Student: The target is a regulator from Bacillaceae: MNGGNIRLLREEKGMTLNELAAQSGVSKSYISYIERGMQKNPSIAVLEKISTALGIDFIQLIETLNEPVKK

The starting design is a 74-residue minibinder: SSEKDLIKKLIELARKKVKKKKKEPGLSEKKQKMLNDMEKKIDDIEEMLKHFDSERILQELFQHLIAILNIDSQ

Structure prediction before any mutation:
Amino acid sequence: MNGGNIRLLREEKGMTLNELAAQSGVSKSYISYIERGMQKNPSIAVLEKISTALGIDFIQLIETLNEPVKK
Amino acid sequence: SSEKDLIKKLIELARKKVKKKKKEPGLSEKKQKMLNDMEKKIDDIEEMLKHFDSERILQELFQHLIAILNIDSQ
Repeated sequence: MNGGNIRLLREEKGMTLNELAAQSGVSKSYISYIERGMQKNPSIAVLEKISTALGIDFIQLIETLNEPVKK
Repeated sequence: SSEKDLIKKLIELARKKVKKKKKEPGLSEKKQKMLNDMEKKIDDIEEMLKHFDSERILQELFQHLIAILNIDSQ
């Protein structure tokens, strides 16, 4: 999974890590682990919360995670 | 909706990706066998999904689908 693409998407939407954590209900450190590629097996429930907070569909989030790192 | 519905959507995505890969020209025999094995794995995942919906099993099926979706990153 390419968690750097989540960071890019979050920043494109103007959200800080703290804001994404607050809106998703997922801890700041867990989101940071995902963005840095340190969490290899994020749960479905966590990813669904993150996609909702980012305002994108769950499948779009999965596609973002599995694409080559952009920029 | 439920995690099961999300996994059903991932099955469709993974199946589409593997079918697209199988249509690419110049596939080696090794790559073609790998893609065929992935299609069989997707079929097995779909069958398991019909019979099981515990959080642990659904998370395992999700991980297998993510591995299939990562074939371009490998």

How does it sit?

Tutor: Its first and third helices meet the target. Binder Leu6, Leu10 and Phe62 cover a hydrophobic patch formed by target Ile44, Leu47, Phe58, Ile59 and Ile62, while binder Gln59 hydrogen-bonds to the backbone of target Pro42 and Ile44. Every structure here, and every gain, loss or tie, is computed rather than measured.

Student: Is L10G/F62M tolerated without loss of affinity?

Tutor: No, predicted affinity falls sharply, and no reliable pose emerges. Binder Leu10 and Phe62 both rest against target Phe58 and Ile62 in the starting design. Removing one side chain and the other's ring probably hollows out the interface, though their effects cannot be separated.

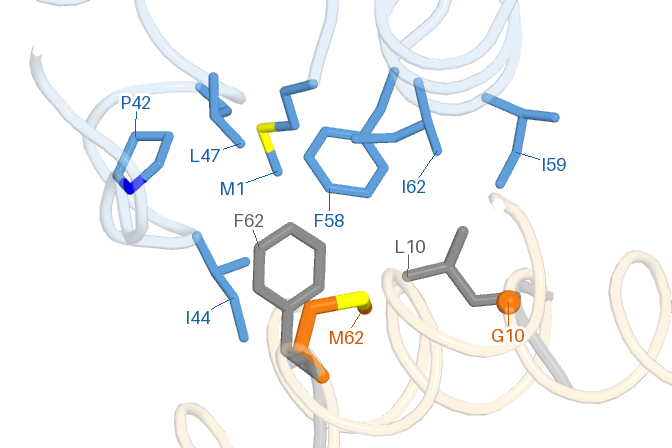
L10G/F62M overlaid on the earlier pose near target Phe58 and Ile62, with old side chains gray, new ones orange and target residues blue. Dashes in these pictures mark polar contacts in a single prediction; the description keeps to bonds found in a majority of the models.

Student: Can E39L be regarded as beneficial for engaging the target?

Tutor: No, it is predicted to be inconsequential. Binder position 39, on the second helix, makes no lasting target contact as glutamate or leucine.

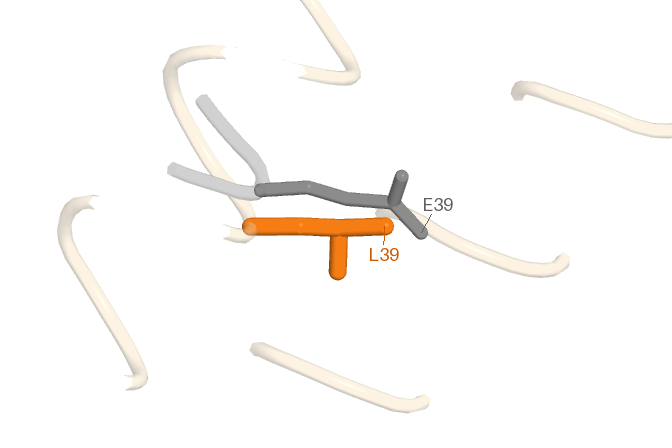
E39L, with no target residue close enough to draw.

Student: With K9R/I66M, does the binder become less sticky?

Tutor: No, stickier in the predictions, so this candidate becomes the incumbent. Binder Arg9 keeps lysine's contact with target Ile59 and adds a salt bridge to target Asp57. Flexible binder Met66 retains target Met1 and Ile62 and also reaches Leu65. Either change could be responsible.

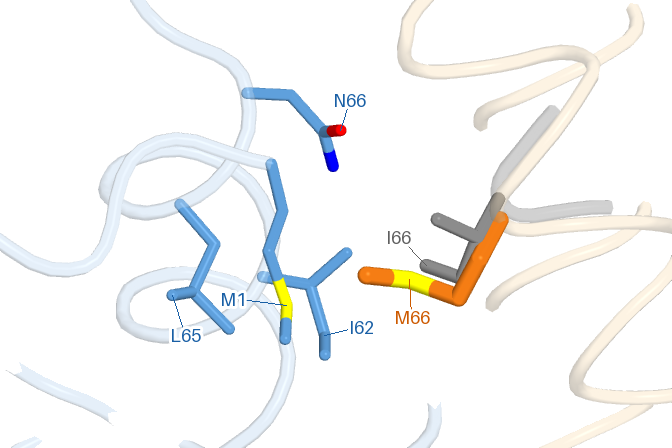
I66M beside target Met1, Ile62 and Leu65.

Student: Does L10V favour or disfavour binding?

Tutor: It strongly favours predicted binding and is carried forward. Yet binder Val10 only grazes target Phe58, Ile59 and Ile62, where leucine packed, and binder Glu3 loses target Ile44. The contacts don't explain the gain; perhaps a shorter side chain lets the helices settle better.

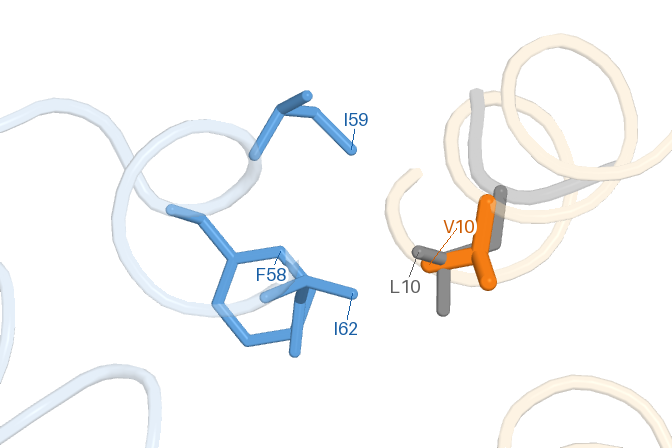
L10V facing target Phe58, Ile59 and Ile62.

Student: Does Q63E gain or lose affinity against the incumbent?

Tutor: Neither; predicted affinity is about the same, and the incumbent stays. Binder Glu63 still lies against target Asn41 but loses glutamine's hydrogen bond to it, suggesting that bond matters little.

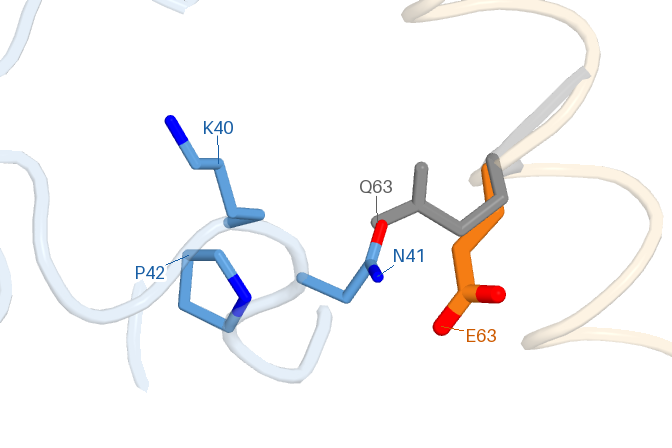
Q63E near target Lys40, Asn41 and Pro42.

Student: Is R9Y tolerated?

Tutor: No, much of the predicted affinity is lost. Binder Tyr9 still touches target Ile59, but an uncharged ring cannot keep the salt bridge to target Asp57, a likely cause. Binder Ser73 also loses its hydrogen bond to target Asn2.

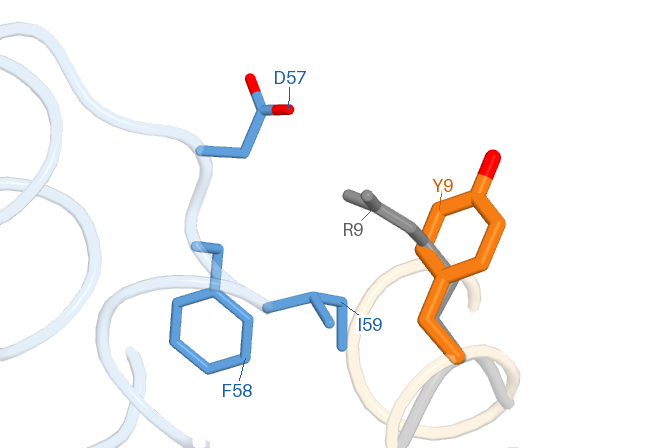
R9Y beside target Asp57, Phe58 and Ile59.

Student: Can I7V/Q63N be considered beneficial?

Tutor: Yes, the predictions favour it, making it the new incumbent. Binder Val7 merely brushes target Ile44, where isoleucine packed, and binder Glu3 regains contact there. Binder Asn63 rests on target Asn41 without the former hydrogen bond. Shorter side chains may ease the fit, but neither change is isolated.

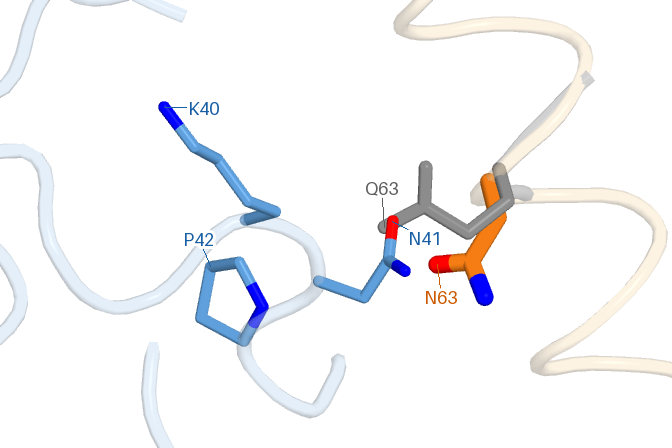
Q63N near target Lys40, Asn41 and Pro42.

Student: Does V18A/S73N make the binder less sticky?

Tutor: No, it is modelled as about equally sticky and is not kept. Binder position 18 has no persistent target contact either way. In the binder's tail, Asn73 trades serine's faint touch on target Asn2 for a hydrogen bond to target Asn66's backbone, without evident benefit.

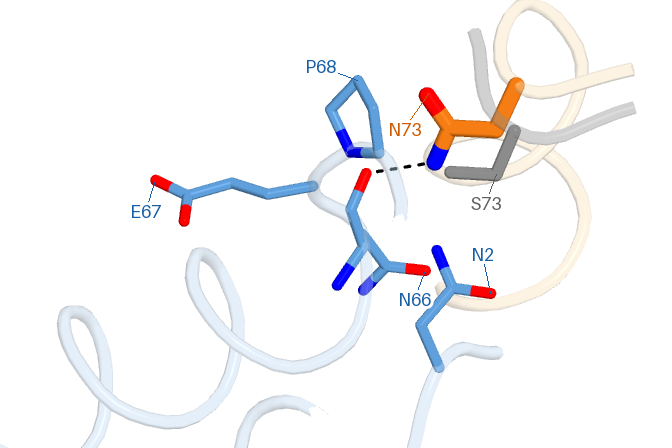
S73N near target Asn2, Asn66 and Pro68.

Student: Does L6E/L58M favour or disfavour binding?

Tutor: It disfavours predicted binding. Binder Glu6 keeps leucine's contacts with target Glu48 and Phe58, but brings its own negative charge close to that glutamate. Repulsion is the likelier culprit, since binder position 58 only skims target Ile44 before and after.

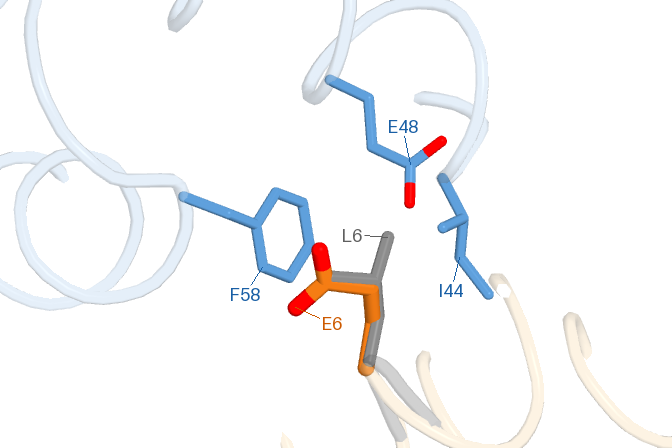
L6E beside target Ile44, Glu48 and Phe58.

Student: Does L58F gain or lose affinity?

Tutor: Neither; computed affinity is essentially conserved. Even a larger ring at binder position 58 hardly reaches target Ile44, and leucine stays.

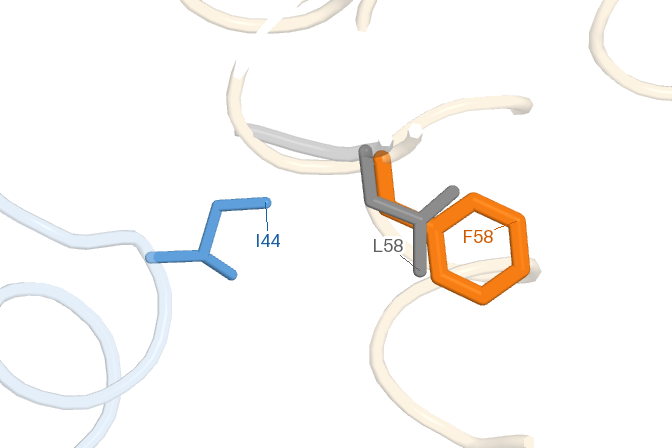
L58F near target Ile44.

Student: Is D43S/M48K tolerated?

Tutor: Yes, with predicted affinity about unchanged, so the incumbent stands. Both positions are on the binder's second helix and lack stable target contacts before and after.

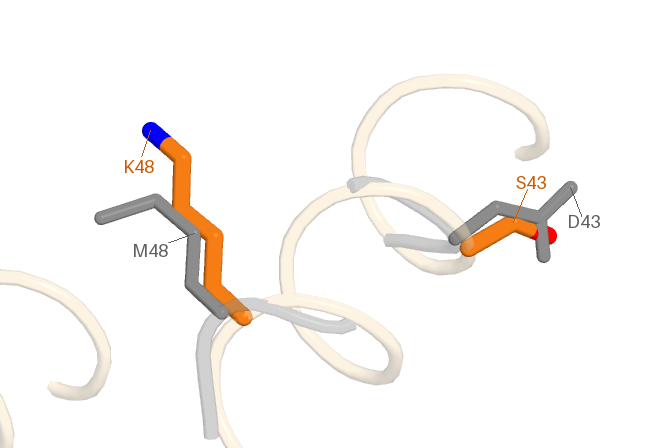
D43S/M48K, with no target residue near enough to show.

Student: Can L13R/L69I be regarded as beneficial?

Tutor: No, it is predicted to be highly detrimental. Binder Leu13 lies against target Ile59, Ile62 and Glu63; arginine forms a salt bridge with that glutamate but gives up the contact with Ile62. Binder Ile69 touches target Asn66 as leucine did, while binder Met66 loses target Leu65. The charge pair seemingly cannot repay the lost hydrophobic packing.

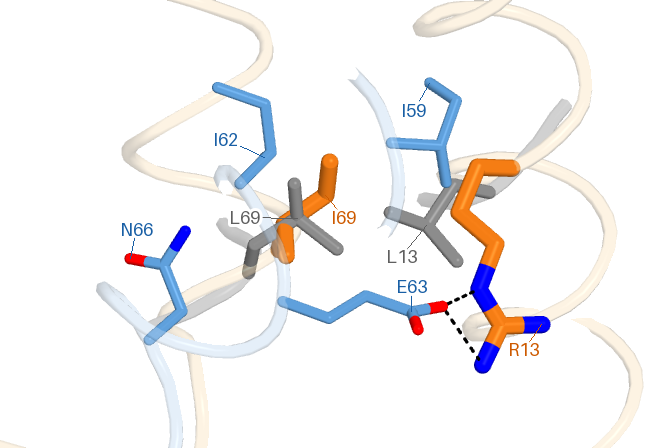
L13R/L69I among target Ile59, Ile62, Glu63 and Asn66.

Student: With L6F/M66F, is the binder less sticky?

Tutor: Yes, far less sticky in the predictions. Binder Phe6 adds target Ile44, binder Phe66 swaps target Ile62 for Pro42, and binder Asn70 gains hydrogen bonds to target Asn66 and the Met1 backbone. However, binder Phe62 loses target Phe58. The bulky rings may unseat the central packing despite the new contacts.

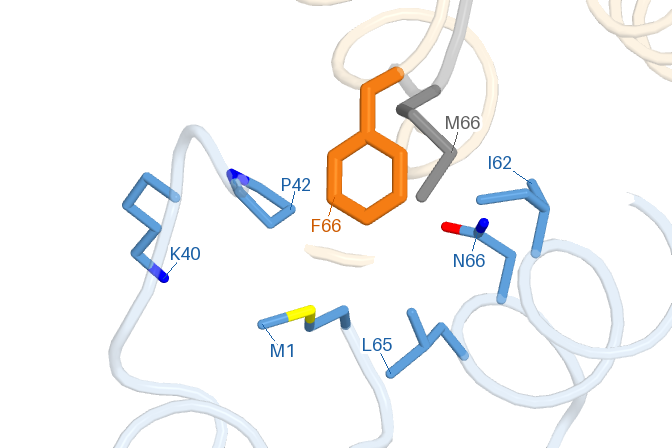
M66F among target Met1, Pro42, Ile62 and Leu65.

Student: Does E39L favour or disfavour binding on the present incumbent?

Tutor: Neither, by prediction, just as before. Binder position 39 still makes no sustained target contact, and glutamate remains.

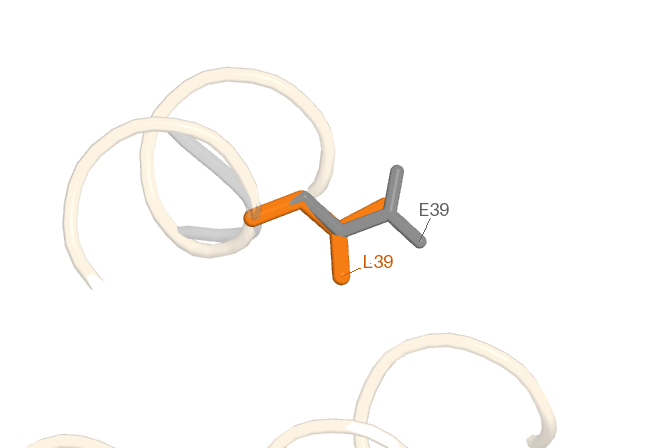
E39L, again with no target residue within drawing range.

Student: Does L6M/L13I gain or lose affinity?

Tutor: It loses predicted affinity. Binder Met6 preserves the contacts with target Glu48 and Phe58, but binder Ile13 keeps only target Ile59, dropping Ile62 and Glu63. Isoleucine branches nearer the backbone than leucine and may cover this surface less well, though the methionine could contribute.

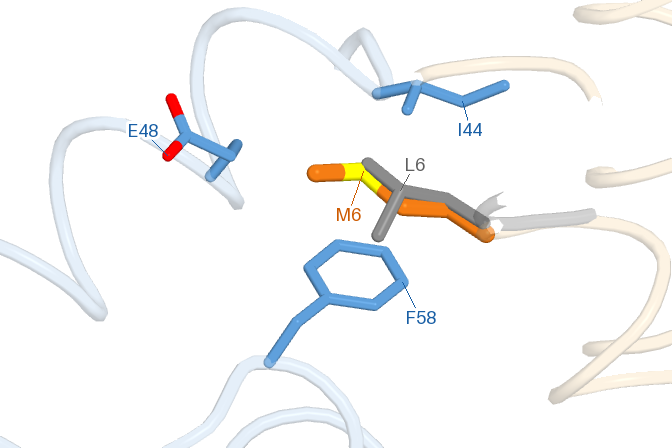
L6M beside target Ile44, Glu48 and Phe58.

Student: Is N36Q tolerated?

Tutor: Yes, expected affinity holds about level, and the incumbent is retained. Neither amide at position 36, on the binder's second helix, consistently meets the target.

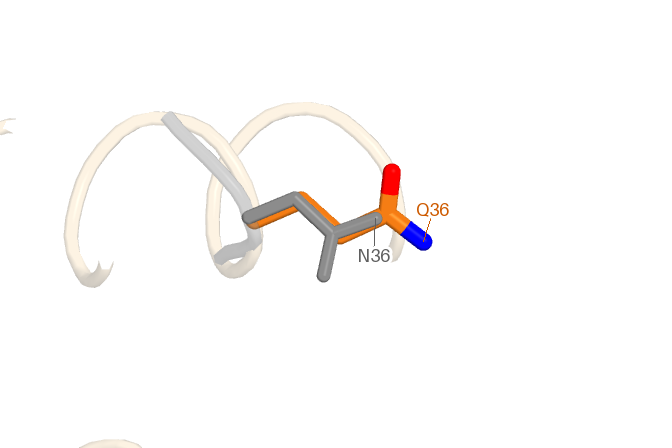
N36Q, with no target residue nearby to draw.

Student: Can R9H/F62Y be considered beneficial?

Tutor: No, it is severely detrimental in the predictions, with no trustworthy pose. Histidine is shorter than binder Arg9 and mostly uncharged, so a poorer partner for target Asp57. Tyrosine would add a hydroxyl where binder Phe62 meets hydrophobic target Ile44, Leu47, Phe58 and Ile62. Either could be damaging.

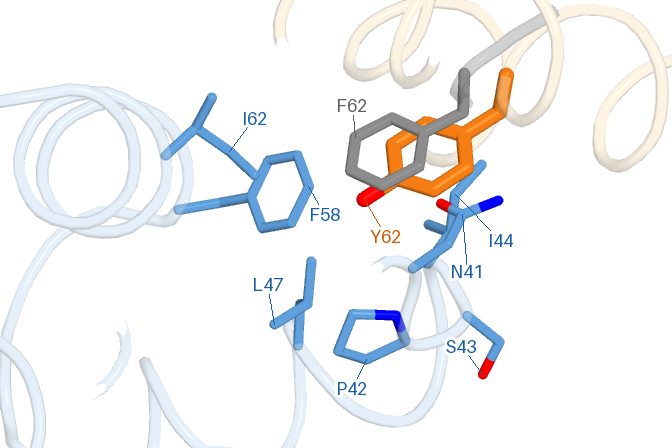
F62Y near target Ile44, Leu47, Phe58 and Ile62.

Student: Does V7I/L69K leave the binder less sticky?

Tutor: Yes, much less so by prediction, and its placement is uncertain. Binder Ile7 packed against target Ile44 in the starting design, so suspicion falls more on binder Lys69, which puts a charge where leucine lay against target Asn66. That remains an inference.

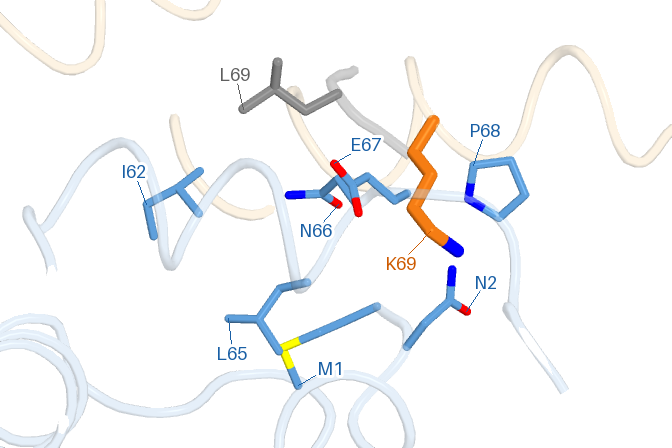
L69K overlaid on the earlier pose near target Ile62, Leu65 and Asn66.

Student: Does R9D/F62I favour or disfavour binding?

Tutor: It strongly disfavours predicted binding. Binder Asp9 keeps target Ile59 but cannot form the salt bridge, sharing target Asp57's charge. Binder Ile62 holds target Ile44 and Phe58 but loses Leu47 and Ile62. Binder Val10 now packs against target Ile62, apparently too little to compensate.

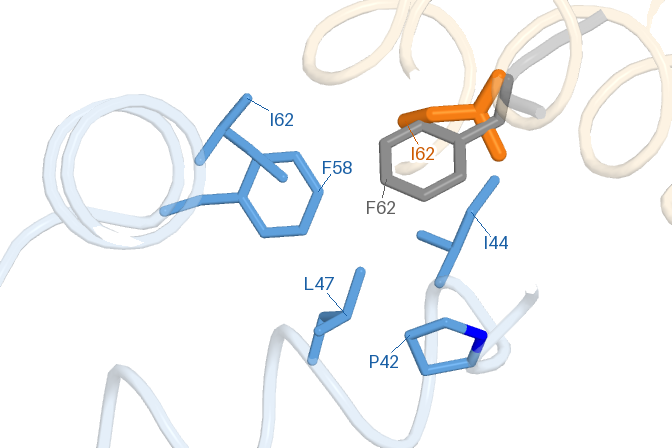
F62I near target Ile44, Leu47, Phe58 and Ile62.

Student: Which design comes out best overall?

Tutor: The one carrying I7V/K9R/L10V/Q63N/I66M, predicted to bind far better than the start, with a confidently modelled interface: SSEKDLVKRVIELARKKVKKKKKEPGLSEKKQKMLNDMEKKIDDIEEMLKHFDSERILQELFNHLMAILNIDSQ

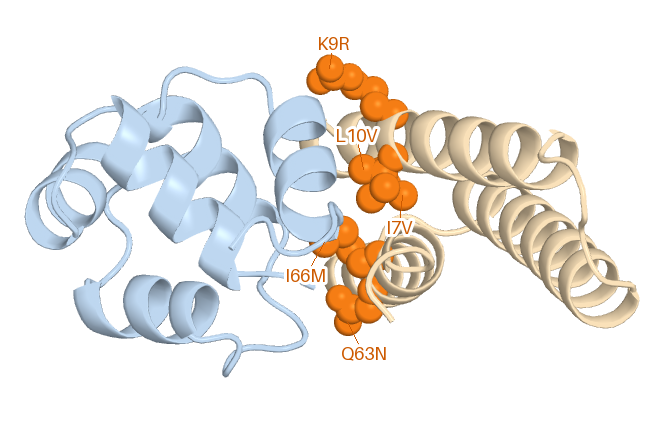
The final complex, with the target pale blue, the binder pale orange and side chains that differ from the start as orange spheres.

Student: So what does this target want from a binder?

Tutor: The predictions favour closely fitted hydrophobic packing with a well-placed positive charge. At the centre, binder Phe62 covers target Ile44, Leu47, Phe58 and Ile62. Every candidate replacing it fares much worse, though always with a second change. Around it, they favour binder Leu6 against target Phe58, Leu13 across target Ile59 and Ile62, flexible Met66 reaching target Leu65, and Leu69 against target Asn66, also on evidence from paired changes.

The clearest single changes favour compact valine over leucine at binder position 10, and arginine over tyrosine at position 9, opposite target Asp57. Binder Val7 and Asn63 are favoured as a pair. Binder Gln59 retains its hydrogen bonds to the target backbone, but is never varied.

The predictions argue against a negative charge near target Glu48, large rings at binder positions 6 and 66 together, and trading hydrophobic contact for a new salt bridge. The changes tried on the binder's second helix and at position 58 alone make little predicted difference.